# Substitutions in an antibody Fv against a BlaI/MecI/CopY family regulator

An aspartate on one of the target's helices stood out at this site, because the antibody met it with backbone hydrogen bonds from both CDR-H1 and CDR-H3. The target was a BlaI/MecI/CopY family transcriptional regulator, possibly a single domain of it. All structures and binding effects described here were computed, not measured.

Target sequence: MISCDYSIFYMLFETDIYIMTGFKFDPAKEGLRKTLREYEELALRYLWSIGEEGAGSGKAWREVNEDLGAEKTISRASVIFFLNRMVDQGVLGFRDATGKGGHHRIYYPLMDERGYKKYVLKTIIDSMMRDFPEEAKETLLEF

Starting Fv: VH: QVQLVQSGAEVKKPGASVKVSCKAFGYTFNAFLLHWVRQAPGQGLEWVGWIQPVLGVTNYAQKFQGRVTMTRDTSISTAYMELSRLRSDDTAVYYCARLTLNQPLDPIWGQGTMVTVSS VL: DIQMTQSPSSVSASVGDRVTIACRASESISSELNWYQQRPGKAPQLLIYAASNLYSGVPSRFSGSGSGTDFTLTINSLQPEDFATYYCQQAQSGPLTFGGGTKLEIK

This is the structural model for those sequences.
Amino acid sequence: MISCDYSIFYMLFETDIYIMTGFKFDPAKEGLRKTLREYEELALRYLWSIGEEGAGSGKAWREVNEDLGAEKTISRASVIFFLNRMVDQGVLGFRDATGKGGHHRIYYPLMDERGYKKYVLKTIIDSMMRDFPEEAKETLLEF
Amino acid sequence: QVQLVQSGAEVKKPGASVKVSCKAFGYTFNAFLLHWVRQAPGQGLEWVGWIQPVLGVTNYAQKFQGRVTMTRDTSISTAYMELSRLRSDDTAVYYCARLTLNQPLDPIWGQGTMVTVSS
Amino acid sequence: DIQMTQSPSSVSASVGDRVTIACRASESISSELNWYQQRPGKAPQLLIYAASNLYSGVPSRFSGSGSGTDFTLTINSLQPEDFATYYCQQAQSGPLTFGGGTKLEIK
Repeated sequence: MISCDYSIFYMLFETDIYIMTGFKFDPAKEGLRKTLREYEELALRYLWSIGEEGAGSGKAWREVNEDLGAEKTISRASVIFFLNRMVDQGVLGFRDATGKGGHHRIYYPLMDERGYKKYVLKTIIDSMMRDFPEEAKETLLEF
Repeated sequence: QVQLVQSGAEVKKPGASVKVSCKAFGYTFNAFLLHWVRQAPGQGLEWVGWIQPVLGVTNYAQKFQGRVTMTRDTSISTAYMELSRLRSDDTAVYYCARLTLNQPLDPIWGQGTMVTVSS
Repeated sequence: DIQMTQSPSSVSASVGDRVTIACRASESISSELNWYQQRPGKAPQLLIYAASNLYSGVPSRFSGSGSGTDFTLTINSLQPEDFATYYCQQAQSGPLTFGGGTKLEIK
């Protein structure tokens, strides 16, 4: 009952959130899960590990599923959607590559993990400074 | 409302520089690349480049390398494009735009800034 | 860079006509092609994304087709408000590039 429908429910809910906001932050989650689902973090960590060489969606998808373990899978379409969202956000770049079977995208990081952490922090802080400038300044000075 | 609001029209002489601003409202400025696209009178759209707001990473079309500088101030959700050594064929409407690959993140265009370069 | 070629550069048609606009990429872009409508004095508006998908709020008389290098925008039963310039734009490679535009004039 619960186990079969849970993965589908999560996927639909998460997709709707990204559609509406473009950026999600959950302070209750640990580490990069504050902004990334498990497969999304695995995809970025893979791309950070290979740097400018980059990878196509198929390679990224295979690496993510290998890392998820035997009981979890994610569709290639979901990985492609995530990679393209990261391009739209300027976390990843892409270039055209030609190989057997024609053209395909090679995704590569525009920032490393440290840069991504700064991206998240700056995004949140600027949002707070926009709406609560006095309180945000006072709070930041206490650090 | 989600929108991009640009600075007003500019008239410049050849050899001068122009700096156009683009302020974002209603969406998280830091979360998206911001593109600049221009359109000469009666002509098509020409991509100038993009800026990633947080780190300030830029990518310029080769035609503009060395003449364009894109910057931003994330504290006021504003991007800037400066074009130097202006010539008459730089006369155009300059747009900032949030362009996306994935639906349903809506593309957002600024209203455009007319830059006229005349002697 | 991927060059985008549009044809024709302009077309005259009557209300109710079917109009077809072509766009050709210098190399394969799979289905990574968008179509924009630009009315005089306004910024471009998205019509079609990923070659064939109708953007939200766009009338169903607009349709897109094609893949690889050859793409088509079709307007069925042309309306007076369709007077505009139409641009294709590839999204396969950054830097993004646009076609030269097709000006649609209503007779």

Antibody residues carry H: or L: for the heavy or light chain, and target residues have no prefix. Numbering runs sequentially along each chain and follows no antibody scheme.

That aspartate was D88. In the starting model, the heavy chain also covered M111 and the helix bearing Y119, K122 and T123, while the light chain faced the strand residues D96, H103 and R105. Each variant was made from, and compared with, the parent sequence, meaning the best design up to that point.

## 1. L:Q92->E

Placed in the parent sequence, L:Q92->E was predicted to be unfavorable to binding. The CDR-L3 glutamine had hydrogen-bonded to D96 and, through its backbone, to R105. The variant could not be placed reliably on the target, so its contacts were unknown. Glutamate lacks the amide's hydrogen-bond donor and would bring a negative charge up to D96, a plausible reason for the loss. Glutamine stayed.

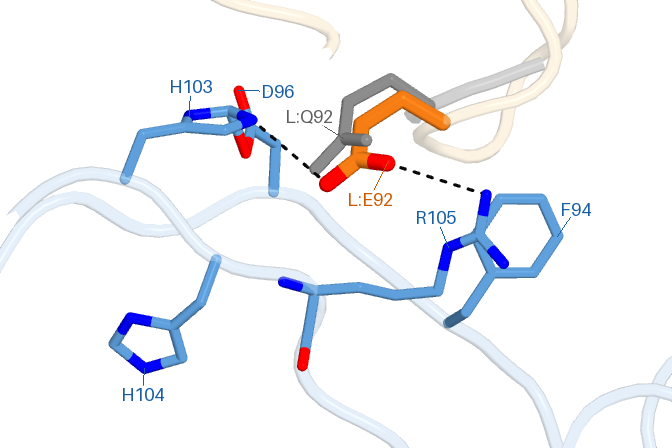
L:Q92->E, with the old side chain in gray, the new one in orange, and target residues F94, D96, H103, H104 and R105 in blue. Here and below, any dashes link polar atoms that lie close in one sampled model; the description keeps to bonds found in a majority of the models.

## 2. L:S93->R

The L:S93->R variant was predicted to bind the target far worse. This CDR-L3 serine had only grazed F94 and D96. Arginine might have been expected to pair with the aspartate, but the variant gave no trustworthy model of the complex. The long side chain may have lacked room, although the serine's slight contacts did not explain so large a drop. Serine was kept.

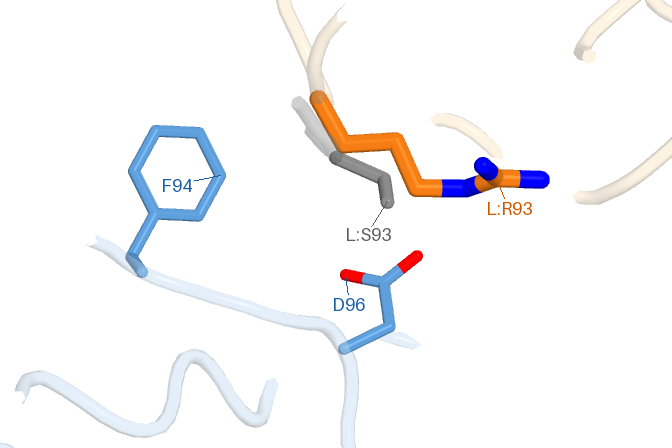
L:S93->R beside target residues F94 and D96.

## 3. H:V54->F

The short version for H:V54->F: much better predicted binding. In CDR-H2, valine had rested against Y119 and K122. Phenylalanine kept those contacts and extended to M111 and K118. A methionine, a tyrosine and the aliphatic stems of lysines make a good bed for an aromatic ring, and fuller coverage of that surface probably drove the gain.

The surroundings adjusted too. H:N30 switched its hydrogen bond from D126 to T123, H:T28 settled against T123, and the H:Y27 backbone bonded to R130, while the bonds from H:Q52 to the Q89 backbone and from H:T74 to D126 were lost. This variant became the parent sequence.

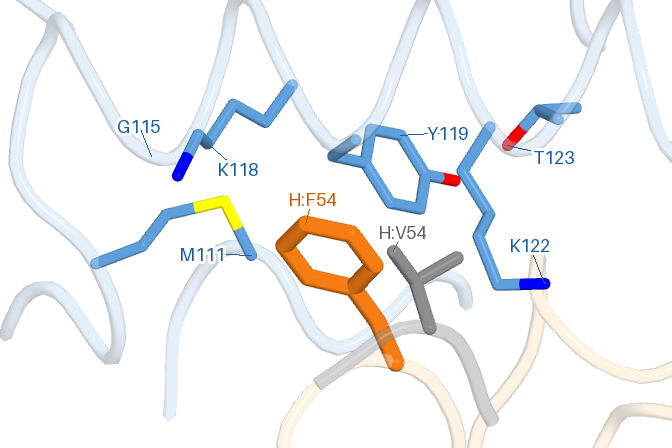
H:V54->F among target residues M111, G115, K118, Y119, K122 and T123.

## 4. L:A91->D

When it came to L:A91->D, modelled binding got better. The CDR-L3 alanine had held R105 through a backbone hydrogen bond, which aspartate preserved while adding a salt bridge. L:E32 had paired with the same arginine in the starting model, so R105 appeared to welcome further negative charge.

In the heavy chain, contacts of H:T100 and H:N102 with D88 reappeared, and H:N102 traded a hydrogen bond to N84 for one to the F81 backbone. H:F32 drew away from Q89, and H:Q103 from F81. The substitution was carried forward.

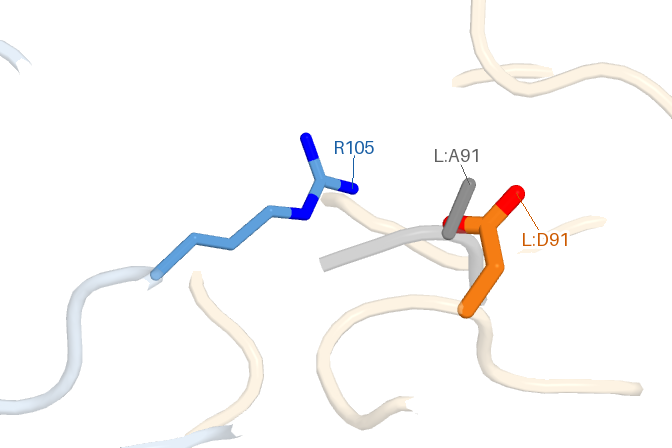
L:A91->D next to target residue R105.

## 5. H:A31->V

Next to the parent sequence, the H:A31->V variant was predicted to bind worse. Valine retained this CDR-H1 position's backbone hydrogen bond to Y119 and added packing against Q89 and T123. However, H:T28 lost its hydrogen bonding to the M20 backbone, and H:V2 lost touch with M20. The new packing apparently did not repay the disturbance further along the loop, and alanine remained.

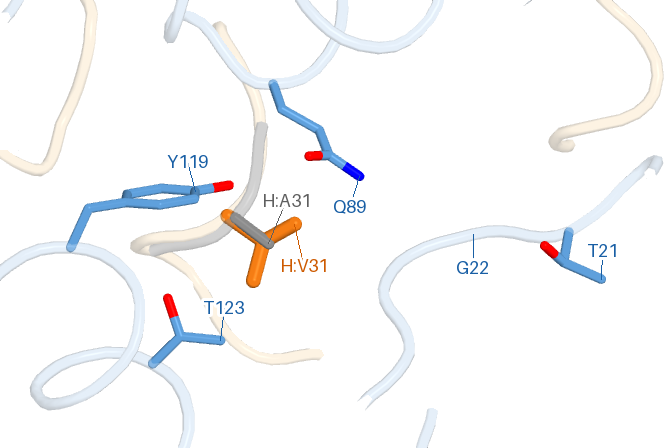
H:A31->V with target residues T21, G22, Q89, Y119 and T123.

## 6. H:T100->E

Following H:T100->E, the target was expected to be bound far more weakly than by the parent sequence. The CDR-H3 threonine had lain directly against D88. No dependable pose emerged for the variant, but a carboxylate here would probably repel the aspartate and could upset the backbone hydrogen bonds around it. Threonine was retained.

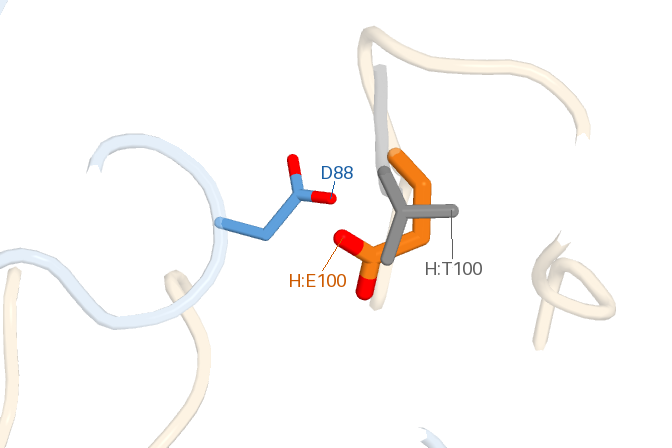
H:T100->E laid onto the parent sequence's pose, with target residue D88.

## 7. H:F32->W

In the parent sequence, H:F32->W seemed inconsequential for predicted binding. The CDR-H1 phenylalanine had lain along I19, M20, T21 and G22, whereas tryptophan kept G22 and otherwise leaned on D88 and Q89. The main-chain bond between H:T28 and M20 disappeared, as did the bond from H:R98 to the I19 backbone, while H:T28 gained one to R130. This looked like an even exchange, and phenylalanine stayed.

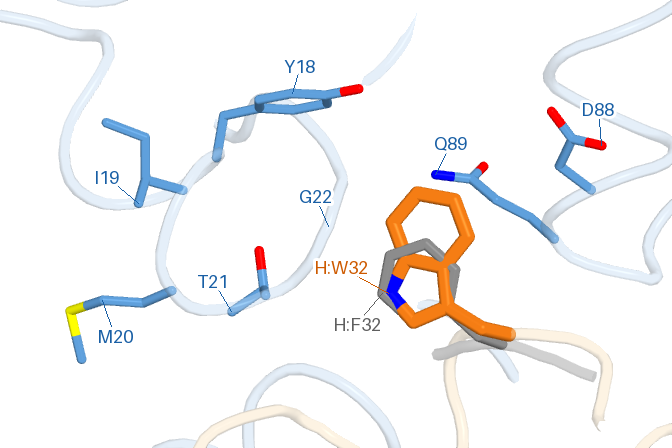
H:F32->W with target residues Y18 through G22, D88 and Q89.

## 8. H:Y27->T

The H:Y27->T variant was computed to bind the target far worse. The CDR-H1 tyrosine had made only glancing contact with M20 and R130, and threonine merely brushed R130. Yet the Fv shifted on the target, H:T28 lost its hold on the M20 backbone, and H:V2 came away from M20. An aromatic residue at this position commonly supports the shape of CDR-H1, so the tyrosine may have mattered chiefly by positioning its neighbors. It was kept.

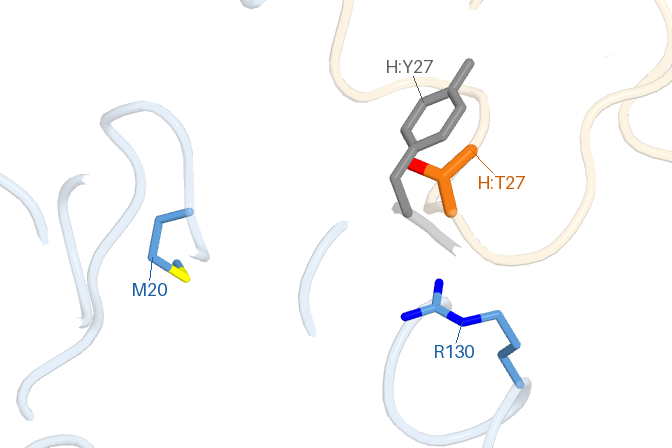
H:Y27->T near target residues M20 and R130.

## 9. L:E27->K

In short, the prediction for L:E27->K was no real change in binding. The CDR-L1 glutamate had packed against H103 and hydrogen-bonded to it, at the price of sitting near the negative charge of D96. Lysine removed that repulsion, but gave up H103 and scarcely reached D96. The effects may have cancelled, or each may have been small. The parent sequence was unchanged.

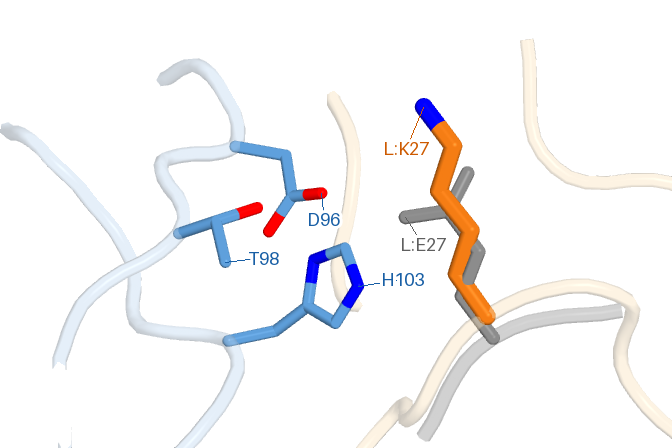
L:E27->K with target residues D96, T98 and H103.

## 10. L:E27->S

As for L:E27->S, modelled binding stayed about where it was. Serine preserved both the hydrogen bond and the packing with H103 while removing the negative charge near D96. L:S28 lost its contact with H103, and L:S93 gained one with D96. Taken with the lysine result, this suggested that repulsion at this position cost little. Glutamate remained.

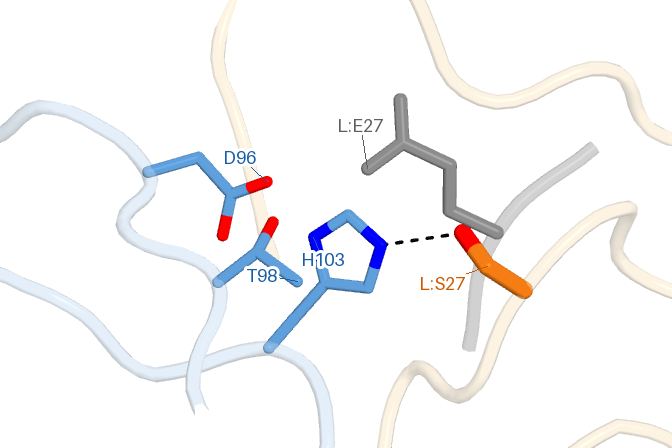
L:E27->S with target residues D96, T98 and H103.

## 11. L:G94->Y

Compared with the parent sequence, the L:G94->Y variant was predicted to bind better. The CDR-L3 glycine had only skimmed F94 and R95, while tyrosine supplied a ring that packed against F94. That aromatic contact was the simplest explanation for the gain. L:S93 also closed in on D96, L:S28 left H103, and L:E27 no longer sat near D96, although removing that charge had not helped earlier. The tyrosine joined the parent sequence.

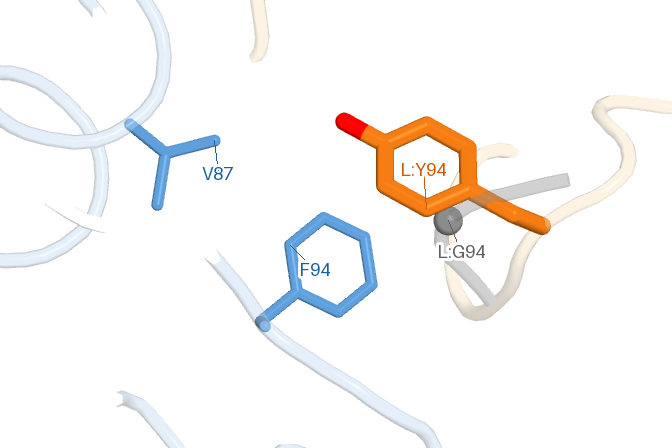
L:G94->Y beside target residues V87 and F94.

## 12. H:L33->H

After H:L33->H, the target was expected to be bound much worse than by the parent sequence. This CDR-H1 leucine had covered G90 while its main chain hydrogen-bonded to that of D88. The variant's pose was too uncertain to interpret. A glycine lets a nonpolar side chain approach the target backbone closely, and a rigid, polar imidazole probably suited that spot poorly. Leucine stayed.

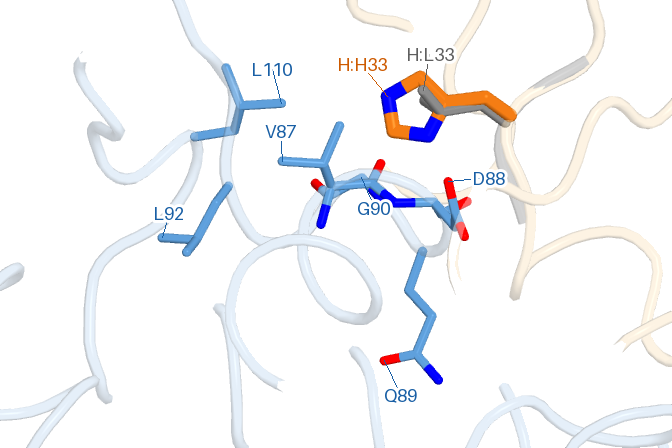
H:L33->H laid onto the parent sequence's pose, with target residues V87 through G90, L92 and L110.

## 13. H:G26->W

Introduced into the parent sequence, H:G26->W appeared to matter little for computed binding. Glycine had sat at the fringe of the interface in CDR-H1, just within reach of M20 and R130, and even tryptophan hardly met M20. The H:Y27 backbone bond to R130 was lost, along with the H:N102 bond to the F81 backbone and its packing against N84, without evident cost. The large ring seemed to find no surface to cover, and it was not adopted.

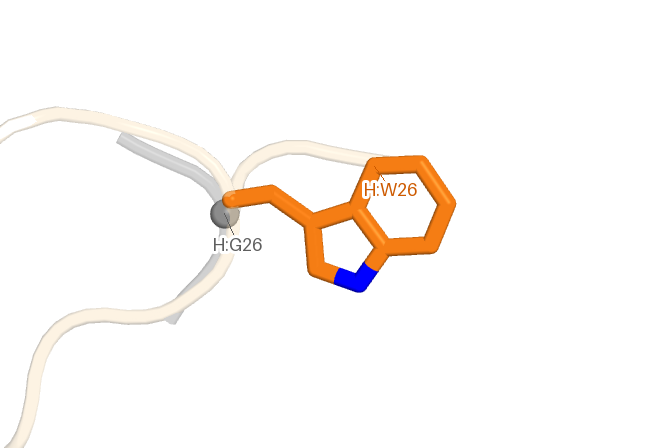
H:G26->W, with no target residue close enough to be drawn.

## 14. H:L55->M

The H:L55->M variant was predicted to bind the target about as well as the parent sequence. Both side chains rested on M111 from CDR-H2, and no other contacts changed. Hydrophobic residues of similar size seemed interchangeable here, so leucine was left in place.

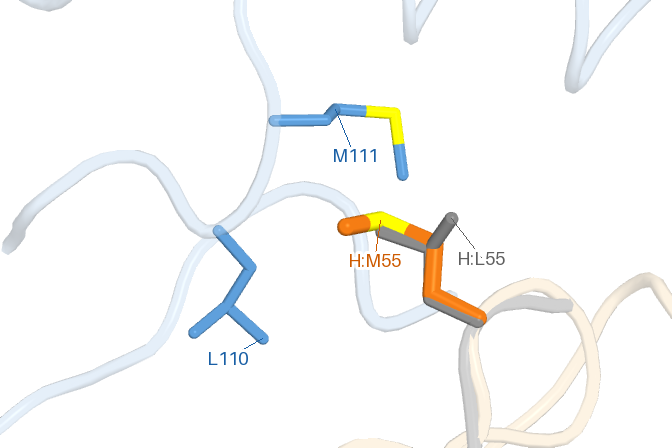
H:L55->M next to target residues L110 and M111.

## 15. H:A31->Y

The short version for H:A31->Y: likely no change in binding, according to the prediction. Alanine had touched T21 and bonded to Y119 through its backbone. Tyrosine kept that bond, spread across M20, F23, Q89, Y119 and T123, and hydrogen-bonded to Q89. As with valine, though, H:T28 lost its bonds to the M20 backbone, and here H:Y27 also left M20. Both larger residues seemed to gain contacts at the expense of that anchor, with tyrosine perhaps gaining enough to break even. Alanine was retained.

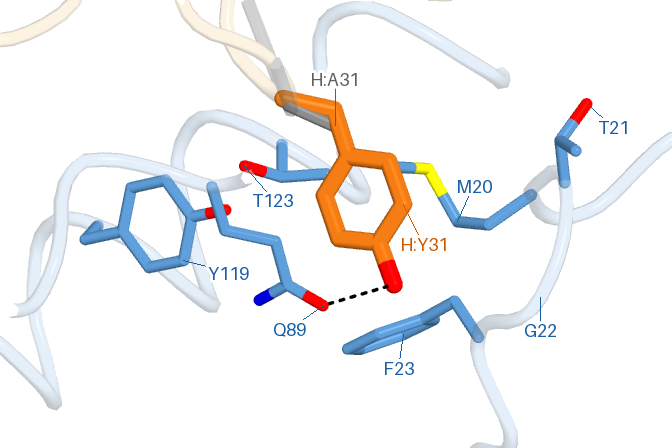
H:A31->Y among target residues M20 through F23, Q89, Y119 and T123.

## 16. H:N30->T

With H:N30->T, predicted binding held roughly steady. Both residues lay against K122 from CDR-H1, but threonine hydrogen-bonded to D126 where asparagine had used T123. The bonds from framework residue H:T74 to K122 and from the H:N102 backbone to D88 dropped out. This helix face apparently offered a small polar side chain alternative partners of similar worth. Asparagine stayed.

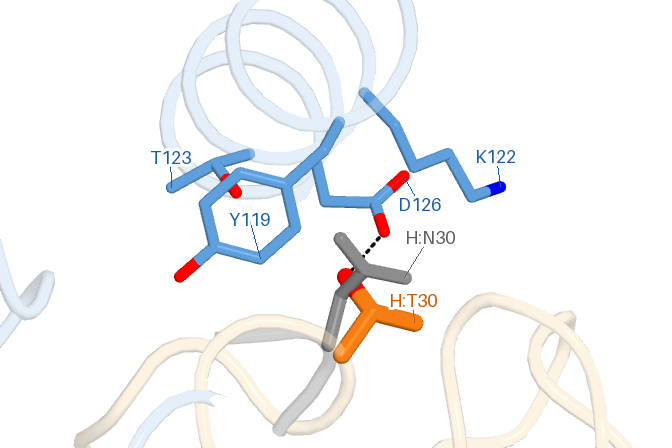
H:N30->T with target residues Y119, K122, T123 and D126.

## The best design and what the target favored

The best design was H:V54->F + L:A91->D + L:G94->Y, which was predicted to bind far better than the starting Fv and had a confidently modelled interface.

Final Fv: VH: QVQLVQSGAEVKKPGASVKVSCKAFGYTFNAFLLHWVRQAPGQGLEWVGWIQPFLGVTNYAQKFQGRVTMTRDTSISTAYMELSRLRSDDTAVYYCARLTLNQPLDPIWGQGTMVTVSS VL: DIQMTQSPSSVSASVGDRVTIACRASESISSELNWYQQRPGKAPQLLIYAASNLYSGVPSRFSGSGSGTDFTLTINSLQPEDFATYYCQQDQSYPLTFGGGTKLEIK

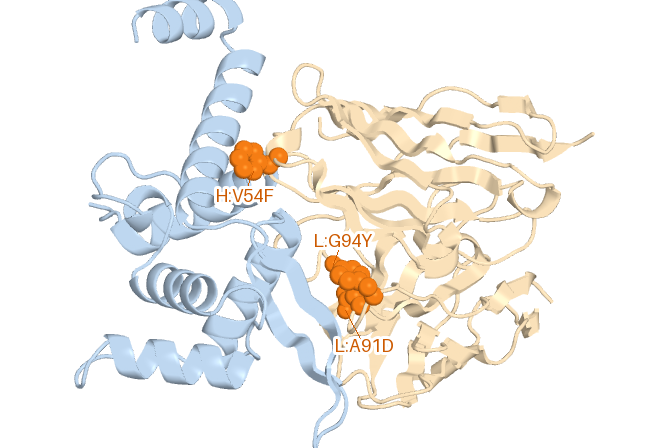
The whole final complex, with the target in pale blue, the Fv in pale orange, and the side chains that differ from the start as orange spheres.

The predictions favored aromatic rings where a small residue had left nonpolar target surface within reach: above all H:F54, against M111, K118, Y119 and K122, and also L:Y94, against F94. They favored negative charge beside R105, supplied by L:D91 alongside L:E32. Around D88, the preferred arrangement was backbone hydrogen bonding from H:L33, H:L101 and H:N102, with the nonpolar side chain of H:L33 over G90 and a small, neutral residue at H:100. Tyrosine at H:27 and alanine at H:31 appeared to help H:T28 stay paired with the M20 backbone.

The changes to avoid, by these predictions, were acids facing target aspartates at H:100 and L:92, arginine at L:93, histidine at H:33, threonine at H:27 and valine at H:31. Positions H:26, H:30, H:32, H:55 and L:27 tolerated the substitutions tried but gained nothing from them. Added bulk was favored where it extended the interface, and brought no predicted benefit where it missed the target or loosened the hold of CDR-H1 on M20.